# Editing a minibinder against a rhodanese domain-containing protein

The target is a rhodanese domain-containing protein from Pseudomonadota.

Target sequence: MPIRTGHRPSTTAATPHMQLDQQPQNPLSQALIEEISQLDGVFLAWSDRAPPNTVGFFLKPEEAKGAENAFMLSTEFAHVHPYPDHSLHLPVPEPLRSQAIEAGWAEPHPLAGYPTISDLMVMVYAPRDKGELAVVKTLVKSAWANASGRLG

Starting binder sequence: MKKYRFRNLKEVRELFREAMQEVKAGDPGDEDKIVEKFIERLKALGLSDDEIKAIVKEFKLFVEEGGQI

Modelled complex:
């Protein structure tokens, strides 16, 4: 995994857990949504527990075969925040979670491990260009594979 | 703040989501009644008092923060 260039973005220390700077002028969220929505079993809905207009990636119940820590609240396995944030929240499976945090792409959610919140929960920072978008897609696809039971 | 592993986590998350929707749809003064109903439903799932206390503490945090992760 490449190292993310520059300093980590500023983020809030608690909920709502939001990215506060380094968003691109031309957000790449729509391209992300289009690609992830085509993965097997995925449907889009407003996120269960997020700021208004947050697009959630859900699995159909019959496809949601992963362990309980692969999910956010229901079968939602990731979501992308709207303008101006554009960051993502998702449970990322190990060892990729630790690698993404070390390489500067992600940080733990401040409430990861709370009773209803996956201990794998991270924020993934908004991609600033197409190269970064490719890394973010890899992280979201790992969450999808974990949530759909394809990793184990 | 240690992660609990609930046998009923799917059901707990469904009740949590429903309680958040009730808070979002209701008047601010209804929160205590919504929390009481939420507790009763968690007890009906067979959760321990310690588990319920932890879940309710988490729920109240989200209510204070506008229901947003």
């Amino acid at each position: 995994m490449p190292i993310r260039t520059g300093h980590r973005p500023s983020t809030t220390a608690a909920t709502p857990h939001m990215q506060l700077d380094q968003q691109p002028q031309n957000p790449l969220s729509q391209a992300l949504i289009e690609e992830i929505s085509q993965l097997d079993g995925v449907f889009l809905a407003w996120s269960d527990r997020a700021p208004p207009n947050t697009v959630g990636f859900f699995l159909k119940p019959e496809e949601a075969k992963g362990a309980e820590n692969a999910f956010m609240l229901s079968t939602e396995f990731a979501h992308v925040h709207p303008y101006p944030d554009h960051s993502l929240h998702l449970p990322v499976p190990e060892p990729l979670r630790s690698q993404a945090i070390e390489a500067g792409w992600a940080e733990p959610h401040p409430l990861a491990g709370y009773p209803t919140i996956s201990d794998l929960m991270v924020m993934v920072y908004a991609p600033r260009d197409k190269g970064e978008l490719a890394v973010v897609k890899t992280l979201v696809k790992s969450a999808w594979a974990n949530a759909s039971g394809r990793l184990g | 703040m240690k992660k609990y592993r609930f046998r009923n986590l799917k059901e707990v998350r469904e009740l949590f989501r429903e309680a958040m929707q009730e808070v979002k749809a209701g008047d601010p003064g209804d929160e205590d009644k919504i929390v009481e109903k939420f507790i009763e439903r968690l007890k009906a799932l067979g959760l321990s008092d310690d588990e319920i206390k932890a879940i309710v503490k988490e729920f109240k945090l989200f209510v204070e923060e506008g229901g947003q992760i």

The structures and binding effects described here, however plausible, are computed rather than measured.

## Trial 1: Glu58Gln

The binder's Glu58, in helix 3, lies against the target's Tyr114, Pro115 and Thr116, hydrogen-bonding to both the backbone and the side chain of Thr116. With glutamine here, the design is predicted to bind far worse than the baseline, which for now is the starting sequence. No reliable pose emerges. The amide has nearly the same shape, so Thr116 probably needs the charged carboxylate as an acceptor.

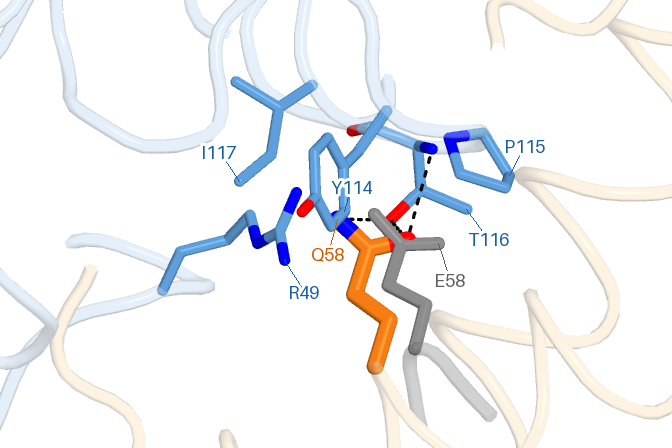
Glu58Gln near the target's Tyr114, Pro115 and Thr116, with the old side chain gray, the new one orange and target residues blue. In every panel, a dashed line is a polar contact in that particular model; only those that persist from model to model count as bonds in the text.

## Trial 2: Phe62Trp

Phe62, also in binder helix 3, sits among the target's Thr15, Arg49, Leu111 and Ile117. Tryptophan leaves predicted binding about the same, and the baseline stands. The larger ring keeps only Arg49, and the binder's Ile69 loses its hydrogen bonds to the target's His17 and His109. An aromatic face against the arginine may be enough at this position.

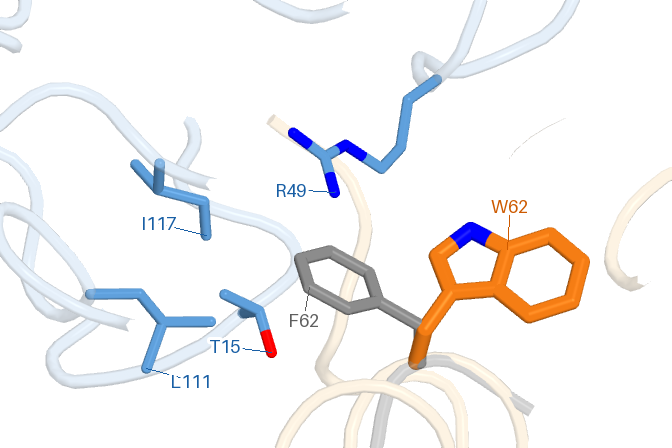
Phe62Trp with the target's Thr15, Arg49, Leu111 and Ile117.

## Trial 3: Lys3Tyr

Lys3, in the binder's N-terminal loop, only grazes the target's Asp119. The tyrosine edit is predicted to impair binding. Yet Tyr3 reaches the target's Asn69, Gly113, Ser118 and Asp119, and forms a backbone hydrogen bond with Gly113. Losing a positive charge near the aspartate may cost more than the added surface returns.

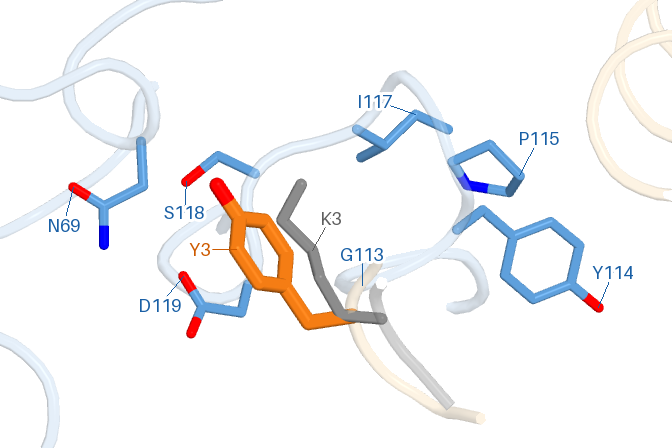
Lys3Tyr with the target's Asn69, Gly113, Ser118 and Asp119.

## Trial 4: Glu58Arg

Arginine replaces the binder glutamate that hydrogen-bonds to the target's Thr116. Predicted binding is far worse, and the complex has no dependable pose. A long, positive hydrogen-bond donor is presumably a poor match for groups that were donating to a carboxylate.

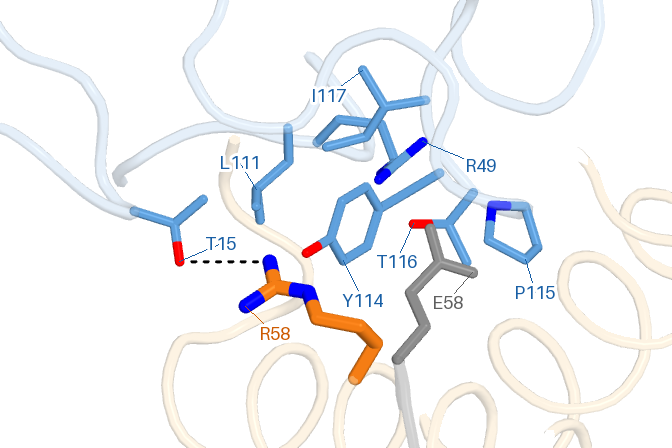
Glu58Arg with the target's Arg49 and the loop from Tyr114 to Ile117.

## Trial 5: Glu58Asp

This edit shortens the binder's Glu58 by one methylene, keeping the charge that faces the target's Thr116. The design is predicted to bind far worse, again without a trustworthy placement. Charge alone seems insufficient, and the reach of the side chain probably matters too.

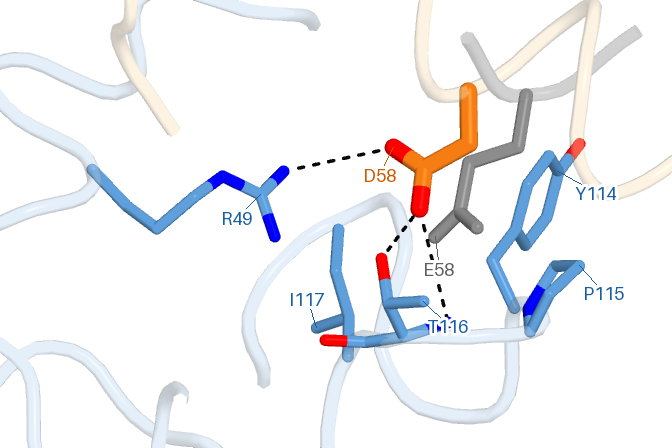
Glu58Asp beside the target's Tyr114, Pro115 and Thr116.

## Trial 6: Arg13Phe

From binder helix 1, Arg13 hydrogen-bonds to the backbone of the target's Glu68, Phe71 and Thr116, and rests against Leu73 and Thr116. Phenylalanine is predicted to impair binding. The pose shifts, leaving the ring against the target's Arg49 and Leu73, while the binder's Phe6 moves from the target's Pro115 to Glu68. With no donor to offer the backbone carbonyls, the ring probably cannot hold the helix in its original place.

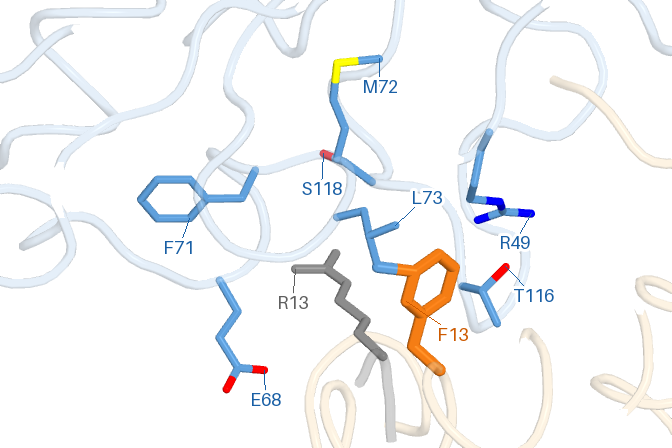
Arg13Phe with the target's Arg49, Glu68, Phe71, Leu73 and Thr116.

## Trial 7: Phe62Asp

An aspartate takes the place of the binder's Phe62, whose ring touches the target's Thr15, Arg49, Leu111 and Ile117. This design is predicted to bind worse. Asp62 does form a salt bridge with Arg49, but it gives up the other neighbours, and the binder's Ile69 loses its backbone hydrogen bond to Arg49. Since tryptophan is tolerated, the site seems to prefer a broad aromatic surface to a small countercharge.

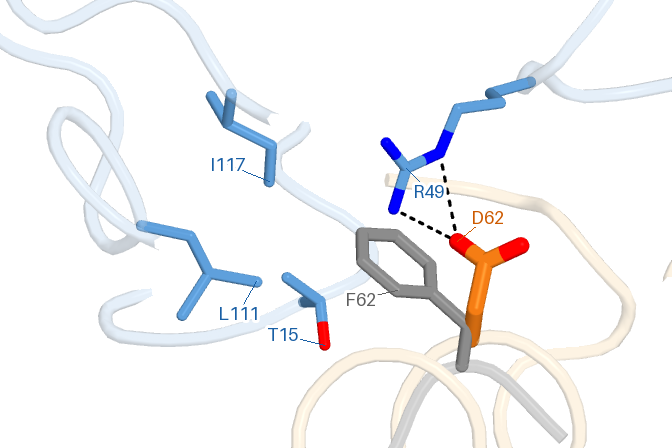
Phe62Asp with the target's Thr15, Arg49, Leu111 and Ile117.

## Trial 8: Arg13Glu

Here the charge is reversed on the binder's Arg13, the donor to the backbone of the target's Glu68, Phe71 and Thr116. The edit is predicted to impair binding severely. Glu13 pairs with the target's Arg49 and still touches Leu73, but the backbone hydrogen bonds are gone, and the binder's Phe16 and Met20 lose contact with Arg49. A site lined with carbonyl oxygens and next to a glutamate likely repels an acid.

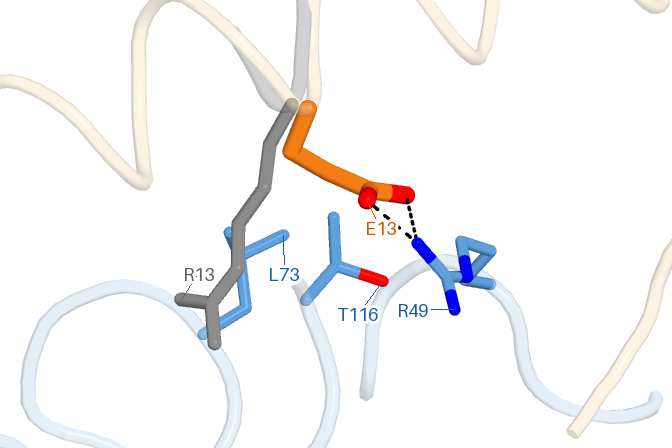
Arg13Glu with the target's Arg49, Leu73 and Thr116, the old binder laid onto the new pose.

## Trial 9: Leu9Met

Leu9, in binder helix 1, leans on the target's Glu68. With methionine, the design is predicted to bind worse. Met9 touches the same residue, and the binder's Arg13 even gains a salt bridge to it, so the contacts do not explain the loss.

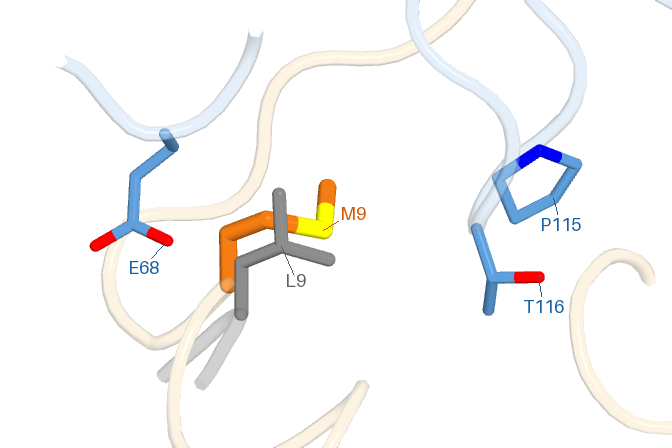
Leu9Met with the target's Glu68, Pro115 and Thr116.

## Trial 10: Glu58Tyr

Tyrosine is substituted for the binder's Glu58, which meets the target's Tyr114 and Pro115 and hydrogen-bonds to Thr116. Binding is predicted to be far worse, and the model cannot place the binder with confidence. A bulky ring with a neutral hydroxyl probably reproduces neither the fit nor the bonding of the carboxylate.

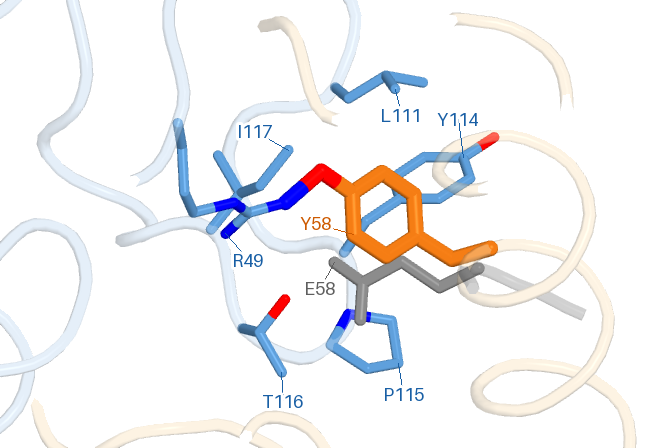
Glu58Tyr with the target's Leu111, Tyr114, Pro115 and Thr116.

## Trial 11: Arg13Lys

This edit trades the guanidinium of the binder's Arg13, bonded to the backbone of the target's Glu68, Phe71 and Thr116, for an amine. It is predicted to improve binding, and the design becomes the new baseline.

Lys13 keeps the hydrogen bonds to Glu68 and Phe71, exchanges the one to Thr116 for the backbone of the target's Met72, and adds a salt bridge with Glu68. It still lies along Leu73 and Thr116. Elsewhere, the binder's Lys10 reaches the target's Glu68, and its Lys24 hydrogen-bonds to the backbone of the target's Asp48. Taken with the phenylalanine and glutamate results, this suggests a site for a positive donor, where a compact ammonium group fits among the carbonyls better than a flat guanidinium.

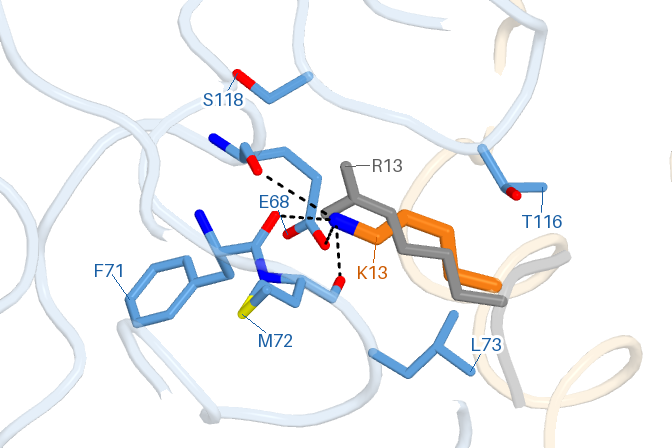
Arg13Lys with the target's Glu68, Phe71, Met72, Leu73 and Thr116.

## Trial 12: Glu58Met

Methionine offers a similar length but no carboxylate in place of the binder's Glu58, the hydrogen-bond partner of the target's Thr116. The design is predicted to bind far worse than the new baseline. Met58 contacts the target's Leu111, Tyr114, Pro115 and Ile117, but makes no bond to Thr116, and the binder's Ile55 comes away from Pro115. Nonpolar packing apparently cannot replace those hydrogen bonds.

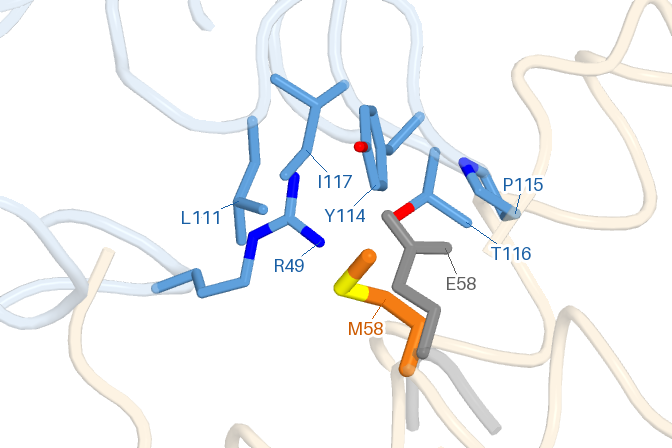
Glu58Met with the target's Leu111 and the loop from Tyr114 to Ile117.

## Trial 13: Gly67Tyr

Gly67, in the binder's C-terminal loop, makes a backbone-to-backbone hydrogen bond with the target's Ala50. The tyrosine variant is predicted to bind better, so the baseline now carries Arg13Lys + Gly67Tyr. Tyr67 keeps that bond and adds no target contact, which leaves the gain unexplained by the interface. Replacing glycine might restrict the loop's flexibility, but that is conjecture.

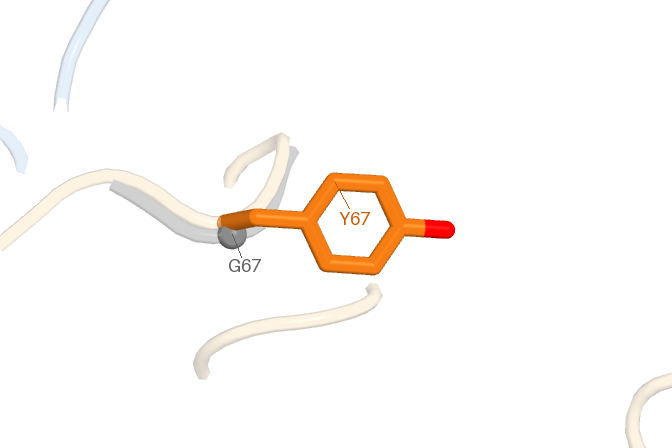
Gly67Tyr, with no target residue close enough to be drawn.

## Trial 14: Tyr4Phe

In the current baseline, Tyr4 of the binder's N-terminal loop touches the target's Pro115. Removing its hydroxyl makes little difference to predicted binding, and tyrosine stays. Phe4 has no persistent target contact, suggesting that this position contributes little.

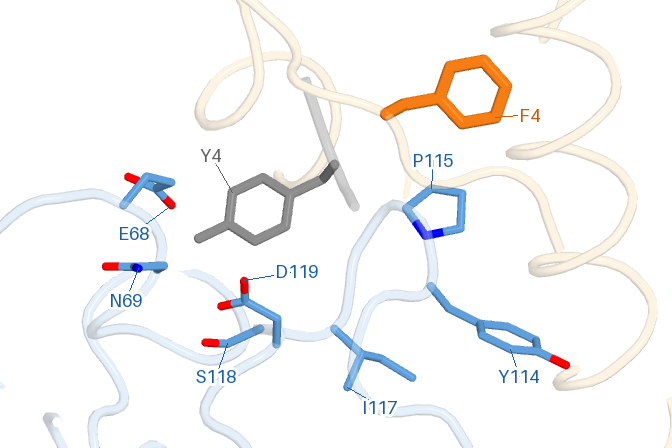
Tyr4Phe near the target's Tyr114, Pro115 and Asp119.

## Trial 15: Glu58Asp

The shorter acid is now tried on the baseline carrying Arg13Lys + Gly67Tyr, where the binder's Glu58 still touches the target's Tyr114 and Pro115 and bonds to Thr116. Once more it is predicted to impair binding greatly.

This time there is a pose to inspect. Asp58 retains the Thr116 hydrogen bonds and touches Pro115, but loses Tyr114. The binder's Phe62 also leaves the target's Thr15 and Leu111, and its Ile69 loses the backbone bond to the target's Arg49. The shorter side chain may reach Thr116 only at the expense of the fit further along the binder.

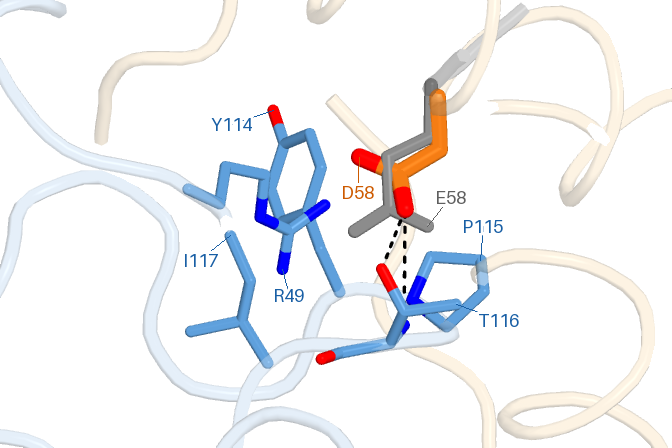
Glu58Asp with the target's Arg49, Tyr114, Pro115 and Thr116.

## Trial 16: Phe16Leu

Phe16, in binder helix 1, spans the target's Arg49 and Thr116. Leucine here is predicted to bind worse. It keeps Thr116 but no longer reaches Arg49, and the binder's Phe62 loses the target's Thr15. The smaller, aliphatic side chain probably underfills the space beside the arginine.

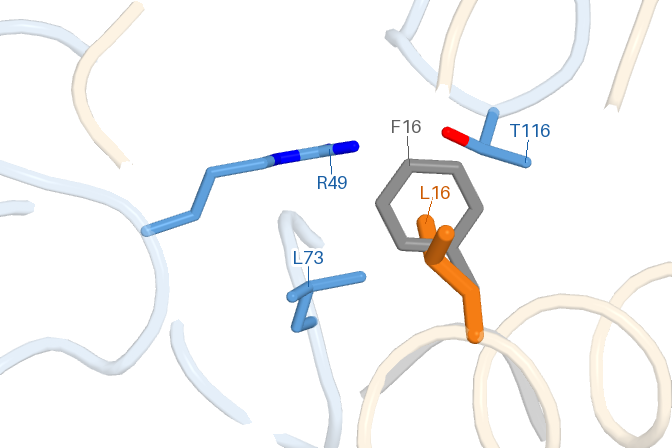
Phe16Leu with the target's Arg49, Leu73 and Thr116.

## Trial 17: Phe16Trp

The binder's ring between the target's Arg49 and Thr116 is enlarged to an indole. Predicted binding is essentially unchanged, and the edit is not carried forward. Trp16 keeps both neighbours and adds the target's Leu73, while the binder's Met20 loses Arg49 and its Tyr67 loses the bond to the target's Ala50. Gains and losses may cancel, and either aromatic appears to fill the site better than leucine.

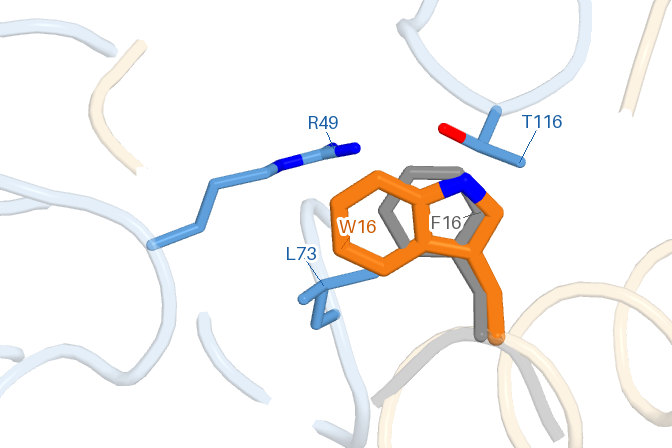
Phe16Trp with the target's Arg49, Leu73 and Thr116.

## Trial 18: Gln21Lys

Gln21, in binder helix 1, makes only glancing contact with the target's Asp48. The lysine variant is predicted to bind about as well, so the baseline is kept. Lys21 is just as marginal, although the binder's Arg17 gains a salt bridge with Asp48. Ion pairs at an exposed edge often add little, which may be the case here.

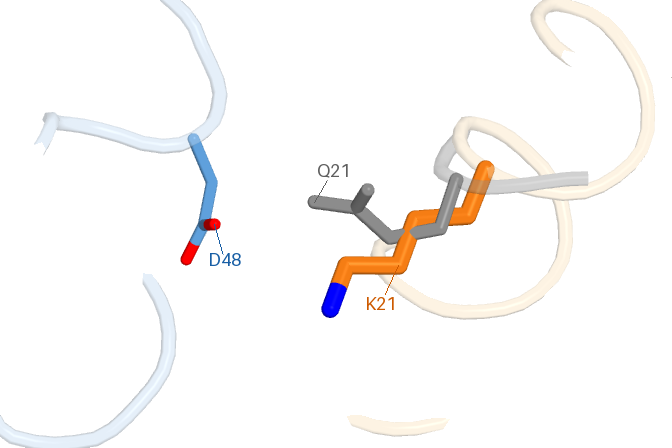
Gln21Lys near the target's Asp48.

## Trial 19: Leu61Asp

Leu61, in binder helix 3, rests against the target's Leu111. Aspartate is predicted to impair binding. Asp61 holds no lasting contact with the target, so the likely cost is the lost hydrophobic pairing, perhaps compounded by aspartate's low helix propensity.

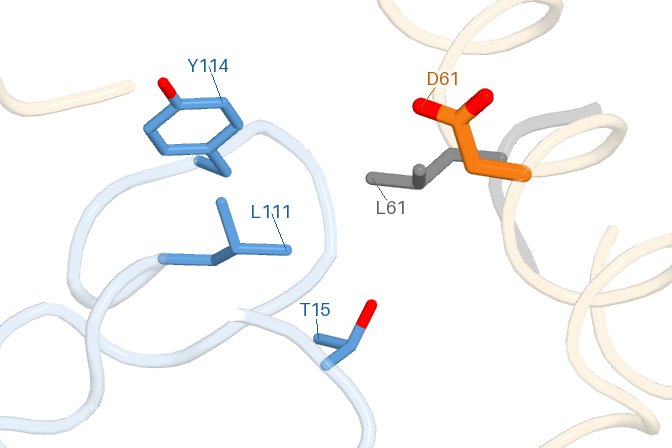
Leu61Asp with the target's Thr15, Leu111 and Tyr114.

## The resulting design: Arg13Lys + Gly67Tyr

The best design of the run carries these two edits. It is predicted to bind far better than the starting binder, and its interface is modelled with confidence.

Final binder sequence: MKKYRFRNLKEVKELFREAMQEVKAGDPGDEDKIVEKFIERLKALGLSDDEIKAIVKEFKLFVEEGYQI

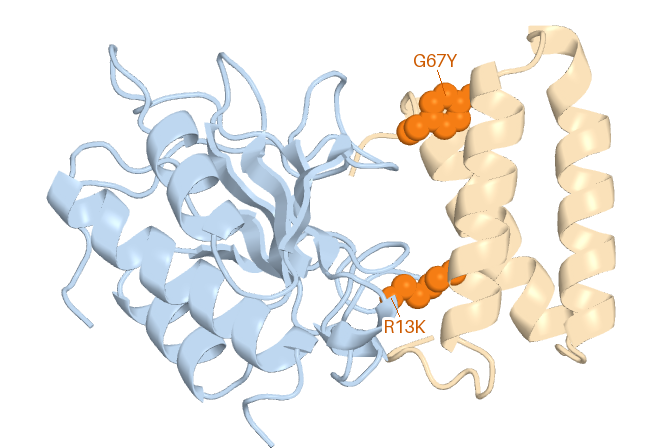
The whole final complex, with the target pale blue, the binder pale orange and the side chains changed by Arg13Lys + Gly67Tyr as orange spheres.

## What this target wants from a binder

The predictions favor two precise polar anchors. Binder position 58 needs glutamate, whose charge and length suit the backbone and hydroxyl of the target's Thr116; glutamine, aspartate, arginine, tyrosine and methionine are all predicted to bind far worse. Binder position 13 needs a positive donor, preferably lysine, for the backbone of the target's Glu68, Phe71 and Met72 and the Glu68 carboxylate.

Around these anchors, the predictions favor aromatic rings at binder positions 16 and 62, both against the target's Arg49, with tryptophan doing no better than phenylalanine. They also favor keeping the binder's Leu61 against the target's Leu111, its Leu9 by the target's Glu68, and its Lys3, which forms a salt bridge with the target's Asp119 in the final model. Tyrosine is preferred to glycine at binder position 67, for reasons the contacts do not reveal. The binder's terminal Ile69 hydrogen-bonds to the target's His17, Arg49 and His109, but is never edited, so its importance is untested. Binder positions 4 and 21 tolerate the edits tried.

The changes to avoid are any replacement of the binder's Glu58, loss of the positive charge at 13, a smaller side chain at 16, and acids at 61 or 62. A new salt bridge to the target's Arg49 does not make up for a lost anchor or ring, and extra contacts alone do not ensure better predicted binding.